Editing a nanobody against a dinitrogenase iron-molybdenum cofactor protein

The target was a Pseudomonadota protein listed as dinitrogenase iron-molybdenum cofactor, possibly a single domain of it.

Target sequence: MAVTTVALTMQNKREITEHAGKCRNFLLVRFDRGQEVDRNWVKLSLEETFSQWGAPLPPGLDGIDALITRSAGPGLQLRLAAQKVRALITDISDPEQALGMFHRGELSAPIPSPWSPVIASHEGCGGHDCGCKH

Starting nanobody, numbered sequentially along the chain: EVQLVESGGGLVQAGGSLRLSCAASGFTVSKYYMYWYRQAPGKEREWVAAILPFGEIYYADSVKGRFTISRDNSKNTVYLQMNSLKPEDTAVYYCNVVDDDYGPDPFSYWGQGTQVTVSS

The two are predicted to dock like this:
Amino acid sequence: MAVTTVALTMQNKREITEHAGKCRNFLLVRFDRGQEVDRNWVKLSLEETFSQWGAPLPPGLDGIDALITRSAGPGLQLRLAAQKVRALITDISDPEQALGMFHRGELSAPIPSPWSPVIASHEGCGGHDCGCKH
Amino acid sequence: EVQLVESGGGLVQAGGSLRLSCAASGFTVSKYYMYWYRQAPGKEREWVAAILPFGEIYYADSVKGRFTISRDNSKNTVYLQMNSLKPEDTAVYYCNVVDDDYGPDPFSYWGQGTQVTVSS
């Protein structure tokens, strides 16, 4: 079973914050076989944020499997999907609560709106996520 | 002040091509997320293509390989080259700009649309 790496947007270093595209402080948490095994902070310079960085993922965020945030625009969601990174937009501000829900599979991707870009569609899932990754 | 004007639509036979233009004013197209959407009669508006500030380009699966989005920053204009057109591509095509980095309510403007009709 591979290590799963989750990044949380935590600009104020206390809670999960909004505006993932402008965020500079990320908590990275790694899970192996469902157990947290490591965590570290990644701090981006102003030129390295998602909104300023010209490569698909900012430095230090290579290899993440999911991004947990309070908000992210549809363009950033497209970029993450293209890199096979799950964008998990949540109302939860407590990082430990969100990580617990993520670990239990209770923190799901947002429901697509008619106006949201979609990189891929699956016809076999009956109109809900049935474990297919994007 | 922000304005998007689509043009280039028309009637074309299946297998044909059209090039749509979206002329923008009031903002710089290279600084924002630019999109093409389309809406067929009786259907919901659906995303078609995107071009991002750093030149990354994305397509809906239904148009990938047939449509090409591009921009000309000197003319502040975004294009959609549509090749191998099918009757199911018949729709009003809209240009859309989004300020992707702000809030849960991203700033968004739409053009008036241009009609594309593909006959069999």
């Amino acid at each position: 079973m591979a290590v799963t790496t989750v990044a949380l947007t935590m600009q104020n270093k206390r809670e999960i914050t909004e505006h993932a595209g402008k965020c500079r402080n990320f908590l990275l948490v790694r899970f192996d076989r469902g157990q947290e095994v490591d965590r570290n902070w990644v701090k981006l310079s102003l030129e390295e944020t998602f909104s300023q960085w010209g490569a698909p993922l900012p430095p230090g965020l290579d290899g993440i499997d999911a991004l947990i945030t309070r908000s992210a625009g549809p363009g950033l969601q497209l970029r993450l999907a293209a890199q096979k990174v799950r964008a998990l937009i949540t109302d939860i501000s407590d990082p430990e609560q969100a990580l617990g829900m993520f670990h239990r599979g209770e923190l799901s991707a947002p429901i697509p709106s008619p106006w949201s870009p979609v990189i891929a569609s699956h016809e076999g899932c009956g109109g809900h996520d049935c474990g297919c990754k994007h | 002040e922000v304005q998007l004007v689509e043009s280039g639509g028309g009637l074309v036979q299946a297998g044909g091509s059209l090039r749509l233009s979206c002329a923008a004013s009031g903002f710089t197209v290279s600084k924002y997320y630019m999109y093409w959407y389309r809406q067929a009669p009786g259907k919901e508006r659906e995303w078609v293509a995107a071009i991002l500030p750093f030149g990354e380009i994305y397509y809906a699966d239904s148009v990938k390989g047939r449509f090409t989005i591009s921009r000309d920053n000197s003319k502040n204009t975004v294009y959609l080259q549509m090749n191998s057109l099918k009757p199911e591509d018949t729709a009003v095509y809209y240009c859309n700009v989004v300020d992707d980095d702000y809030g849960p309510d991203p700033f968004s403007y739409w053009g008036q649309g241009t009609q594309v009709t593909v006959s069999s």

Nothing here was measured: all structures and binding effects were computational predictions.

The first variant combined Y35E in CDR1 with G103K in CDR3 and came out behind the starting design in the prediction. The binder's Y35 had hydrogen-bonded to the backbone of target G75 and rested against target P117, while its G103 made a backbone hydrogen bond to target H19. The variant could not be placed reliably on the target. Trading a ring for a short acid may have cost nonpolar contact, though the lysine could equally have been responsible.

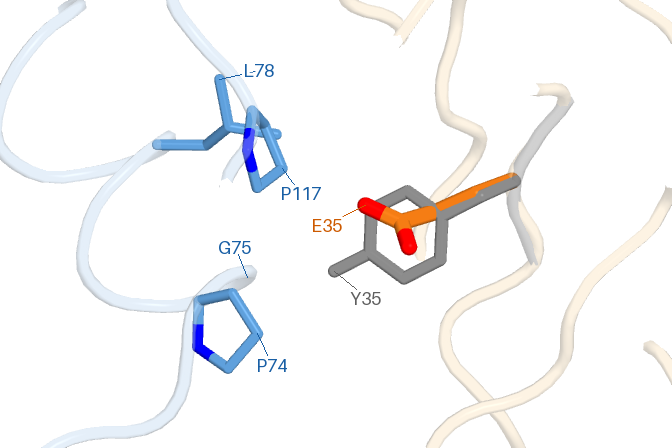
Y35E overlaid on the earlier pose near target G75 and P117, with the old side chain gray, the new one orange and target residues blue. Throughout, dashed lines are the polar contacts of just the one model drawn; the text goes by what most predictions agree on, which may be fewer bonds.

With E56H, D100T and G103D, predicted affinity fell. In CDR2, E56 had formed a salt bridge with target R79, which a mostly neutral histidine would struggle to replace. In CDR3, D100 had lain along target G73, P74 and G75 and hydrogen-bonded to the backbone of G75 and L76. No dependable pose emerged to show which change mattered.

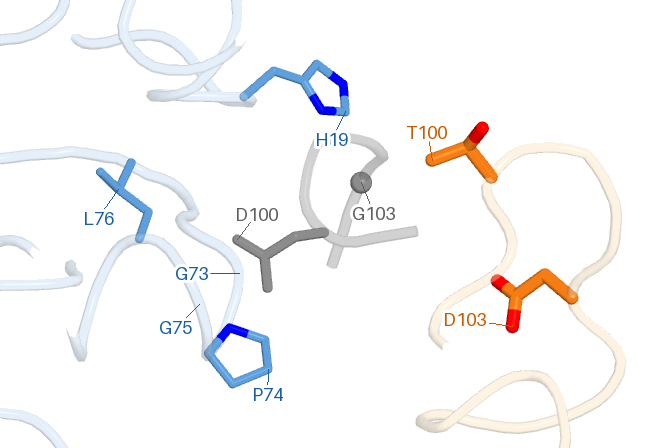
D100T and G103D with target H19 and G73 to L76.

Y59K with Y102W was predicted to bind more weakly. The binder's Y59, in CDR2, had only grazed target V118, whereas Y102, in CDR3, lay against target K22. Tryptophan may have been too bulky there, but the variant's placement was too uncertain to tell.

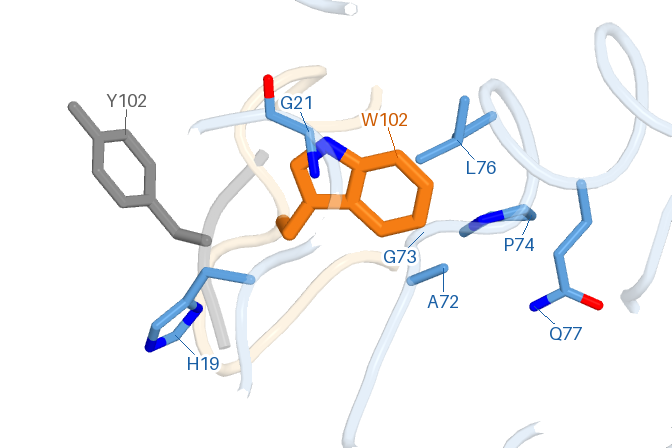
Y102W near target H19, G21 and A72 to P74.

A variant carrying L52W, Y102K and G103H came out behind in the prediction. L52 in CDR2 had leaned on target R79, and Y102 on target K22. The new contacts were unresolved, although a lysine at 102 would plausibly have been repelled by the target's own lysine.

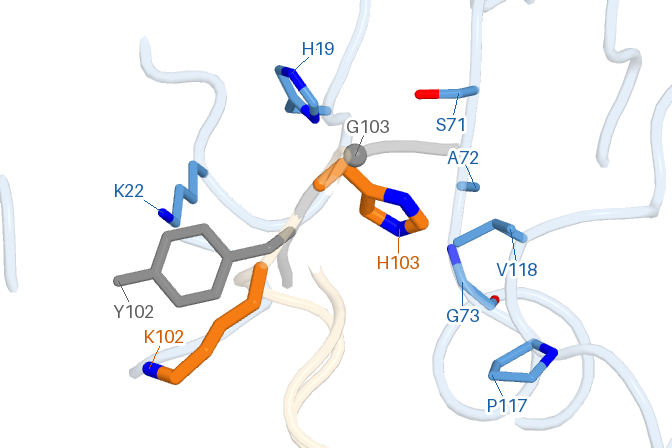
G103H and Y102K with target H19, K22 and S71 to G73.

Predicted affinity also dropped for F54L with D100V, and no convincing complex formed in the model. The ring of F54, in CDR2, had covered target Q52, W53 and G54, and leucine offered less flat surface. Valine, meanwhile, had no side-chain oxygen to accept hydrogen bonds from the target backbone as aspartate could.

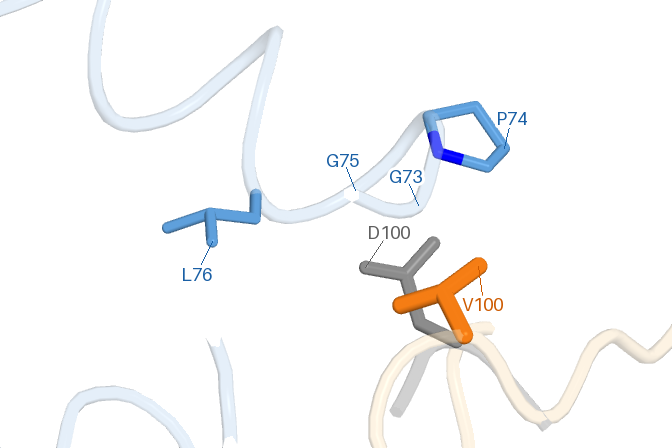
D100V beside target G73 to L76.

Y33W and F54Y together were predicted to weaken binding. Y33 in CDR1 had sat against target G75, and F54 against target Q52 to G54. Both edits kept an aromatic ring but enlarged the side chain, so crowding was one possibility, with no trustworthy pose to confirm it.

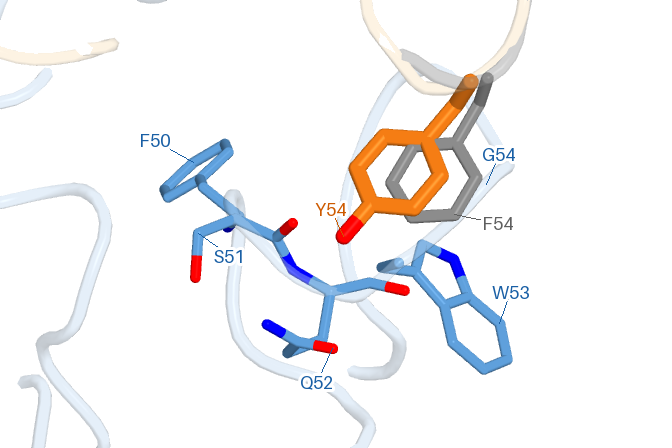
F54Y beside target F50 to G54.

The CDR3 pair V98N and G103P came out ahead in the prediction and became the working design. Residue 98 stayed peripheral, brushing target P74 before and both P74 and W115 afterward. At 103, the backbone hydrogen bond to target H19 gave way to proline resting on target S71, A72 and G73, and the binder's Y102 gained contact with H19. Proline may have stiffened the loop while supplying a small nonpolar surface, though its effect was not separated from that of V98N.

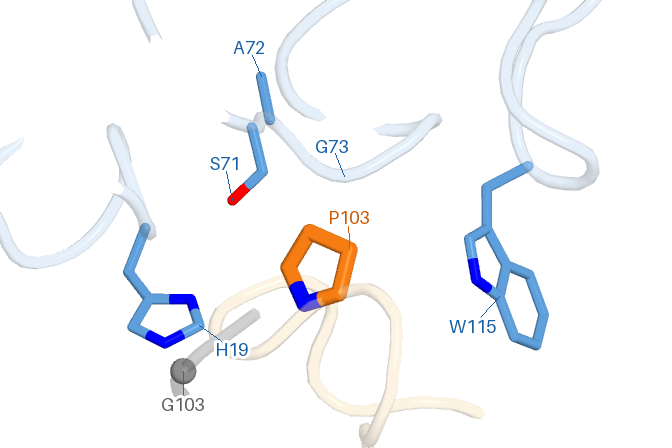
G103P with target H19 and S71 to G73, the old binder overlaid on the new pose.

Adding A50M and P106V lowered predicted affinity. A50 in CDR2 had scarcely reached target L78, while methionine pressed against G75, L78 and R79. In CDR3, residue 106 went from no steady contact to a light touch on target A120. The binder shifted, and although Y35 gained packing against target G75, E56 lost its salt bridge to target R79, W47 left target P117, and D100 no longer lay against target P74. Filling one space seemed to have cost more useful contacts around it.

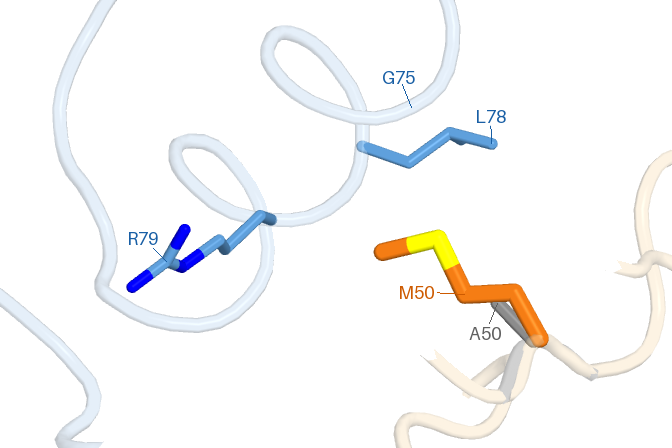
A50M with target G75, L78 and R79.

Y58R with Y102L fell far behind the working design in the prediction. Y58 in CDR2 had spanned target L78, R79 and A82, and Y102 had contacted target H19 and K22, with a hydrogen bond to the latter. The variant had no reliable pose. Arginine would have brought positive charge close to target R79, and leucine lacked both the ring and the hydroxyl of tyrosine.

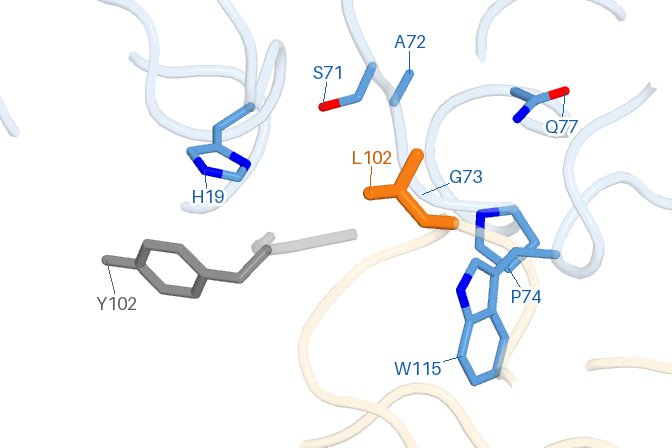
Y102L near target H19 and S71 to P74.

Predicted affinity fell sharply with Y35L and L52R. Leucine removed the ring at 35 along with its hydroxyl's bond to the backbone of target G75, and arginine replaced a nonpolar neighbor of target R79. Charge repulsion was a plausible cause, but the model could not settle on a binding arrangement.

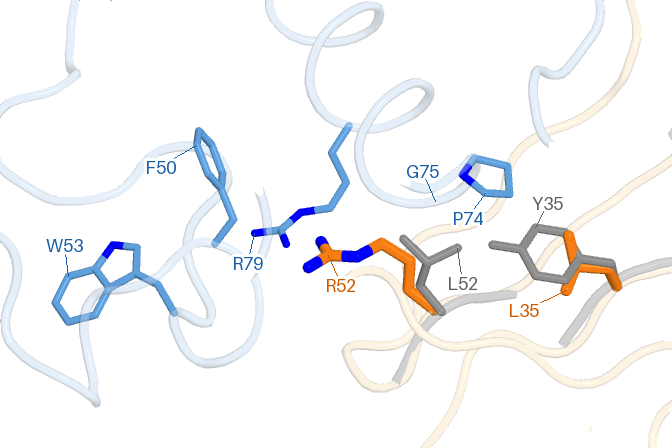
L52R and Y35L with target W53, P74, G75 and R79.

Y35F with S108I left predicted affinity about level, and neither edit was kept. Phenylalanine gave up the hydrogen bond to target G75 and met target P74 instead, while residue 108 in CDR3 lay against target W115 both before and after. As the pose moved, D101 gained a hydrogen bond to target H19, Y102 lost its packing against target H19 and K22, and P103 left target S71. The hydroxyl at 35 appeared dispensable, at least in this combination.

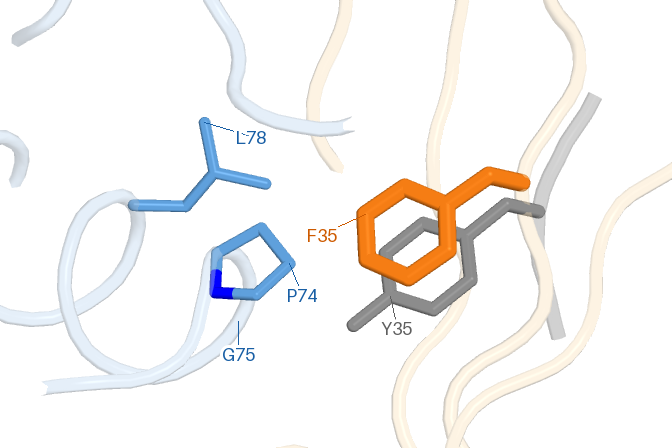
Y35F with target P74, G75 and L78.

The combination of Y33L, N96F and D100R was predicted to bind much more weakly. It removed the ring against target G75, enlarged a CDR3 residue that had only skimmed target W115, and reversed the charge at 100. Arginine seemed a poor substitute for an aspartate bonded to the backbone of target G75 and L76, although without a credible pose no edit could be singled out.

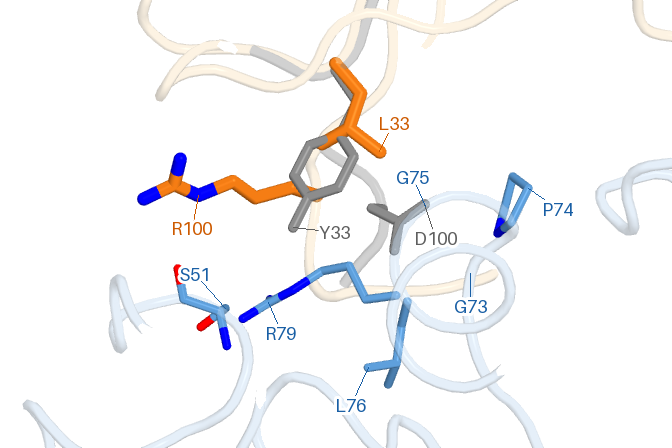
D100R and Y33L with target G73 to L76 and R79.

Y33H with Y35W came out far ahead in the prediction, and both edits joined the working design. Histidine kept the contact with target G75 using a smaller ring. Tryptophan exchanged the hydrogen bond to G75 for packing against target P74 and L78, and the binder shifted, with D100 losing its contact with P74. The broad indole probably suited this nonpolar patch, and the smaller neighbor may have made room for it, but the two were only tested together.

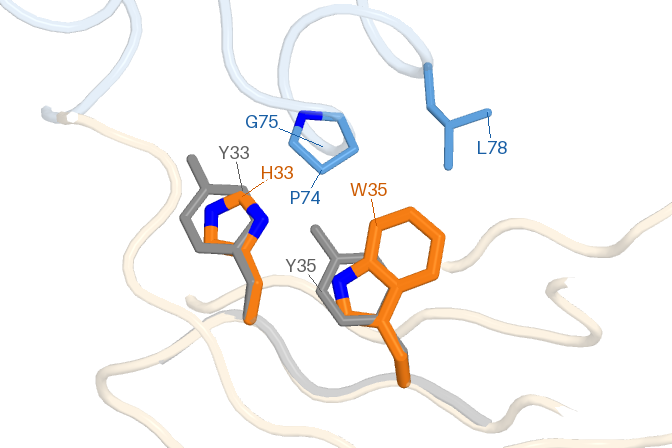
Y35W and Y33H with target P74, G75 and L78, the old binder overlaid on the new pose.

For A50F and N98Y, predicted affinity dropped steeply. Neither binder position had been in steady contact with the target, so lost contacts did not explain the result, and the variant had no dependable pose. Two added rings may have crowded the neighboring interface residues.

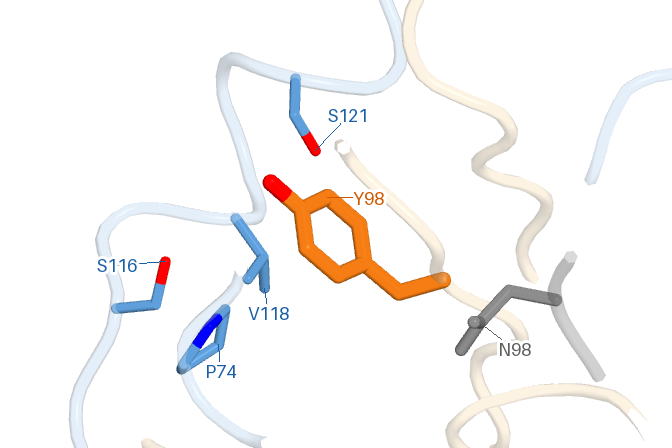
N98Y near target P74, S116, V118 and S121.

E56R with P103R was predicted to bind far more weakly, and its placement was uncertain. The first edit turned the salt-bridge partner of target R79 into a like charge. The second replaced the compact proline on target S71 to G73 with a long, flexible, positive side chain. Either could have upset the interface.

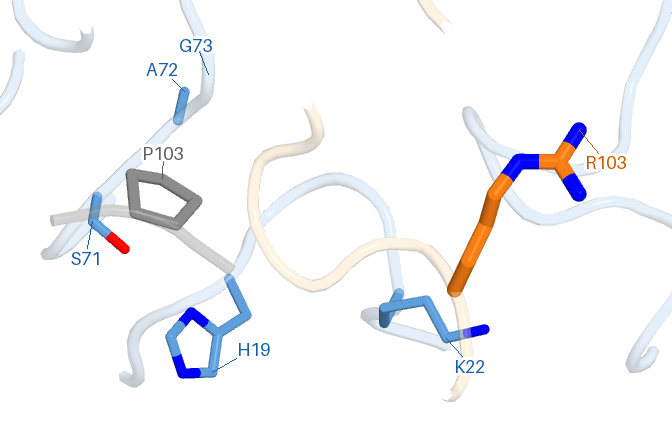
P103R with target H19, K22 and S71 to G73.

F54Y, this time paired with D100S, landed far behind in the prediction. It added a hydroxyl to the ring on target Q52 to G54 and shortened the residue bonded to the backbone of target G75 and L76. No reliable pose resulted. Serine may have lacked the necessary reach and charge, but the earlier variant with F54Y had also fallen behind, so both remained suspect.

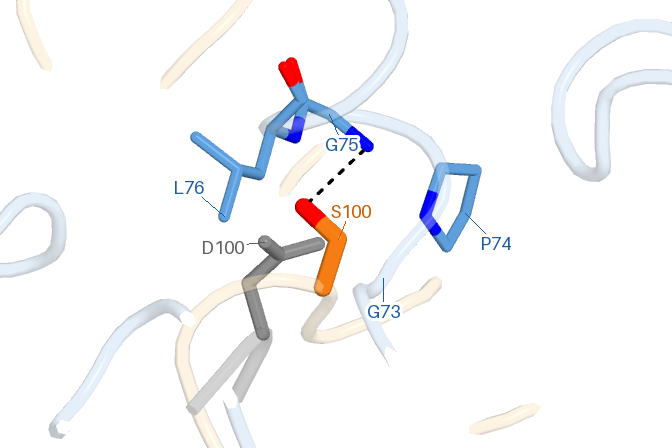
D100S beside target G73 to L76.

Predicted affinity rose with P104E, D105S and S108N, all in CDR3, and they were carried forward. P104 had made no steady contact, whereas glutamate lay against target H19 and hydrogen-bonded to it, despite the like charge of target E18 nearby. Residue 105 remained without steady contact, and 108 lost a faint touch on target V118. In the shifted pose, D100 gained a backbone-to-backbone hydrogen bond with target G73 and D101 bonded to target S51, while L52 left target G75 and P103 left target S71 and A72. The new hydrogen bonds may have outweighed the lost packing, though no single edit could be credited.

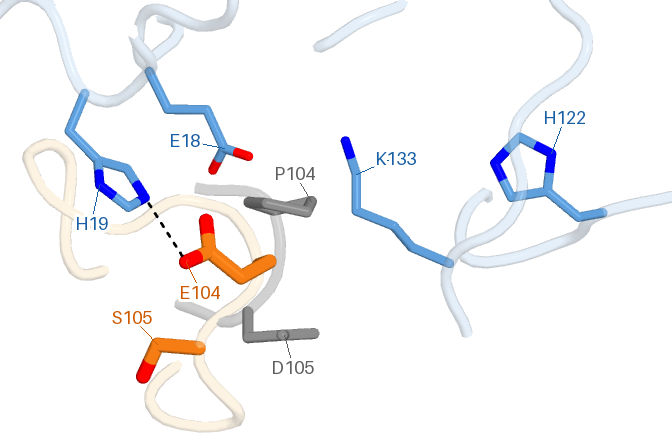
P104E and D105S with target E18, H19, H122 and K133.

That variant was the best overall, carrying Y33H, Y35W, V98N, G103P, P104E, D105S and S108N. Its interface was modelled with confidence, and it came out far ahead of the starting design in the prediction.

Final design: EVQLVESGGGLVQAGGSLRLSCAASGFTVSKYHMWWYRQAPGKEREWVAAILPFGEIYYADSVKGRFTISRDNSKNTVYLQMNSLKPEDTAVYYCNVNDDDYPESPFNYWGQGTQVTVSS

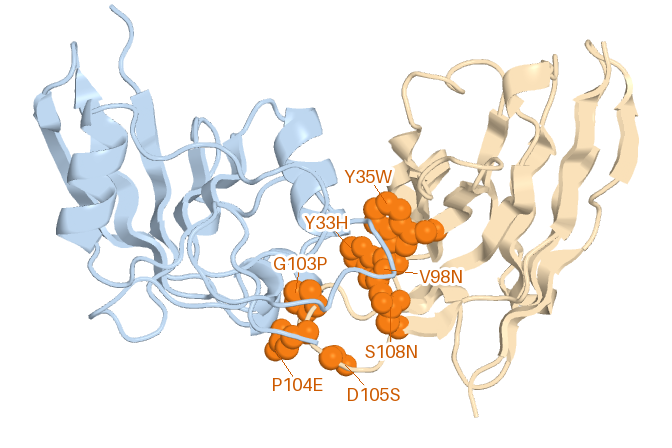
The final complex, with the target pale blue, the binder pale orange and side chains that differ from the start as orange spheres.

The predictions favored a binder that covered target P74, G75 and L78 with rings: tryptophan at 35 beside the smaller histidine at 33. Framework W47 added contact with target L78, and Y37 held target W115. In CDR2, they favored phenylalanine at 54 on target Q52 to G54, with nonpolar L52, aromatic Y58 and acidic E56 around target R79. In CDR3, the preferred arrangement had aspartate at 100 bonded to the target backbone around G75, D101 by target K22 and S51, tyrosine at 102 against target H19 and K22, proline at 103 on target G73, and glutamate at 104 reaching target H19.

The changes to avoid were positive charge near target R79 or K22, extra bulk at binder position 50, nonaromatic residues at 35, and any of the tested replacements for F54, E56, D100 or Y102. Every variant carried several edits, so these were patterns across combinations, and no position was tested alone.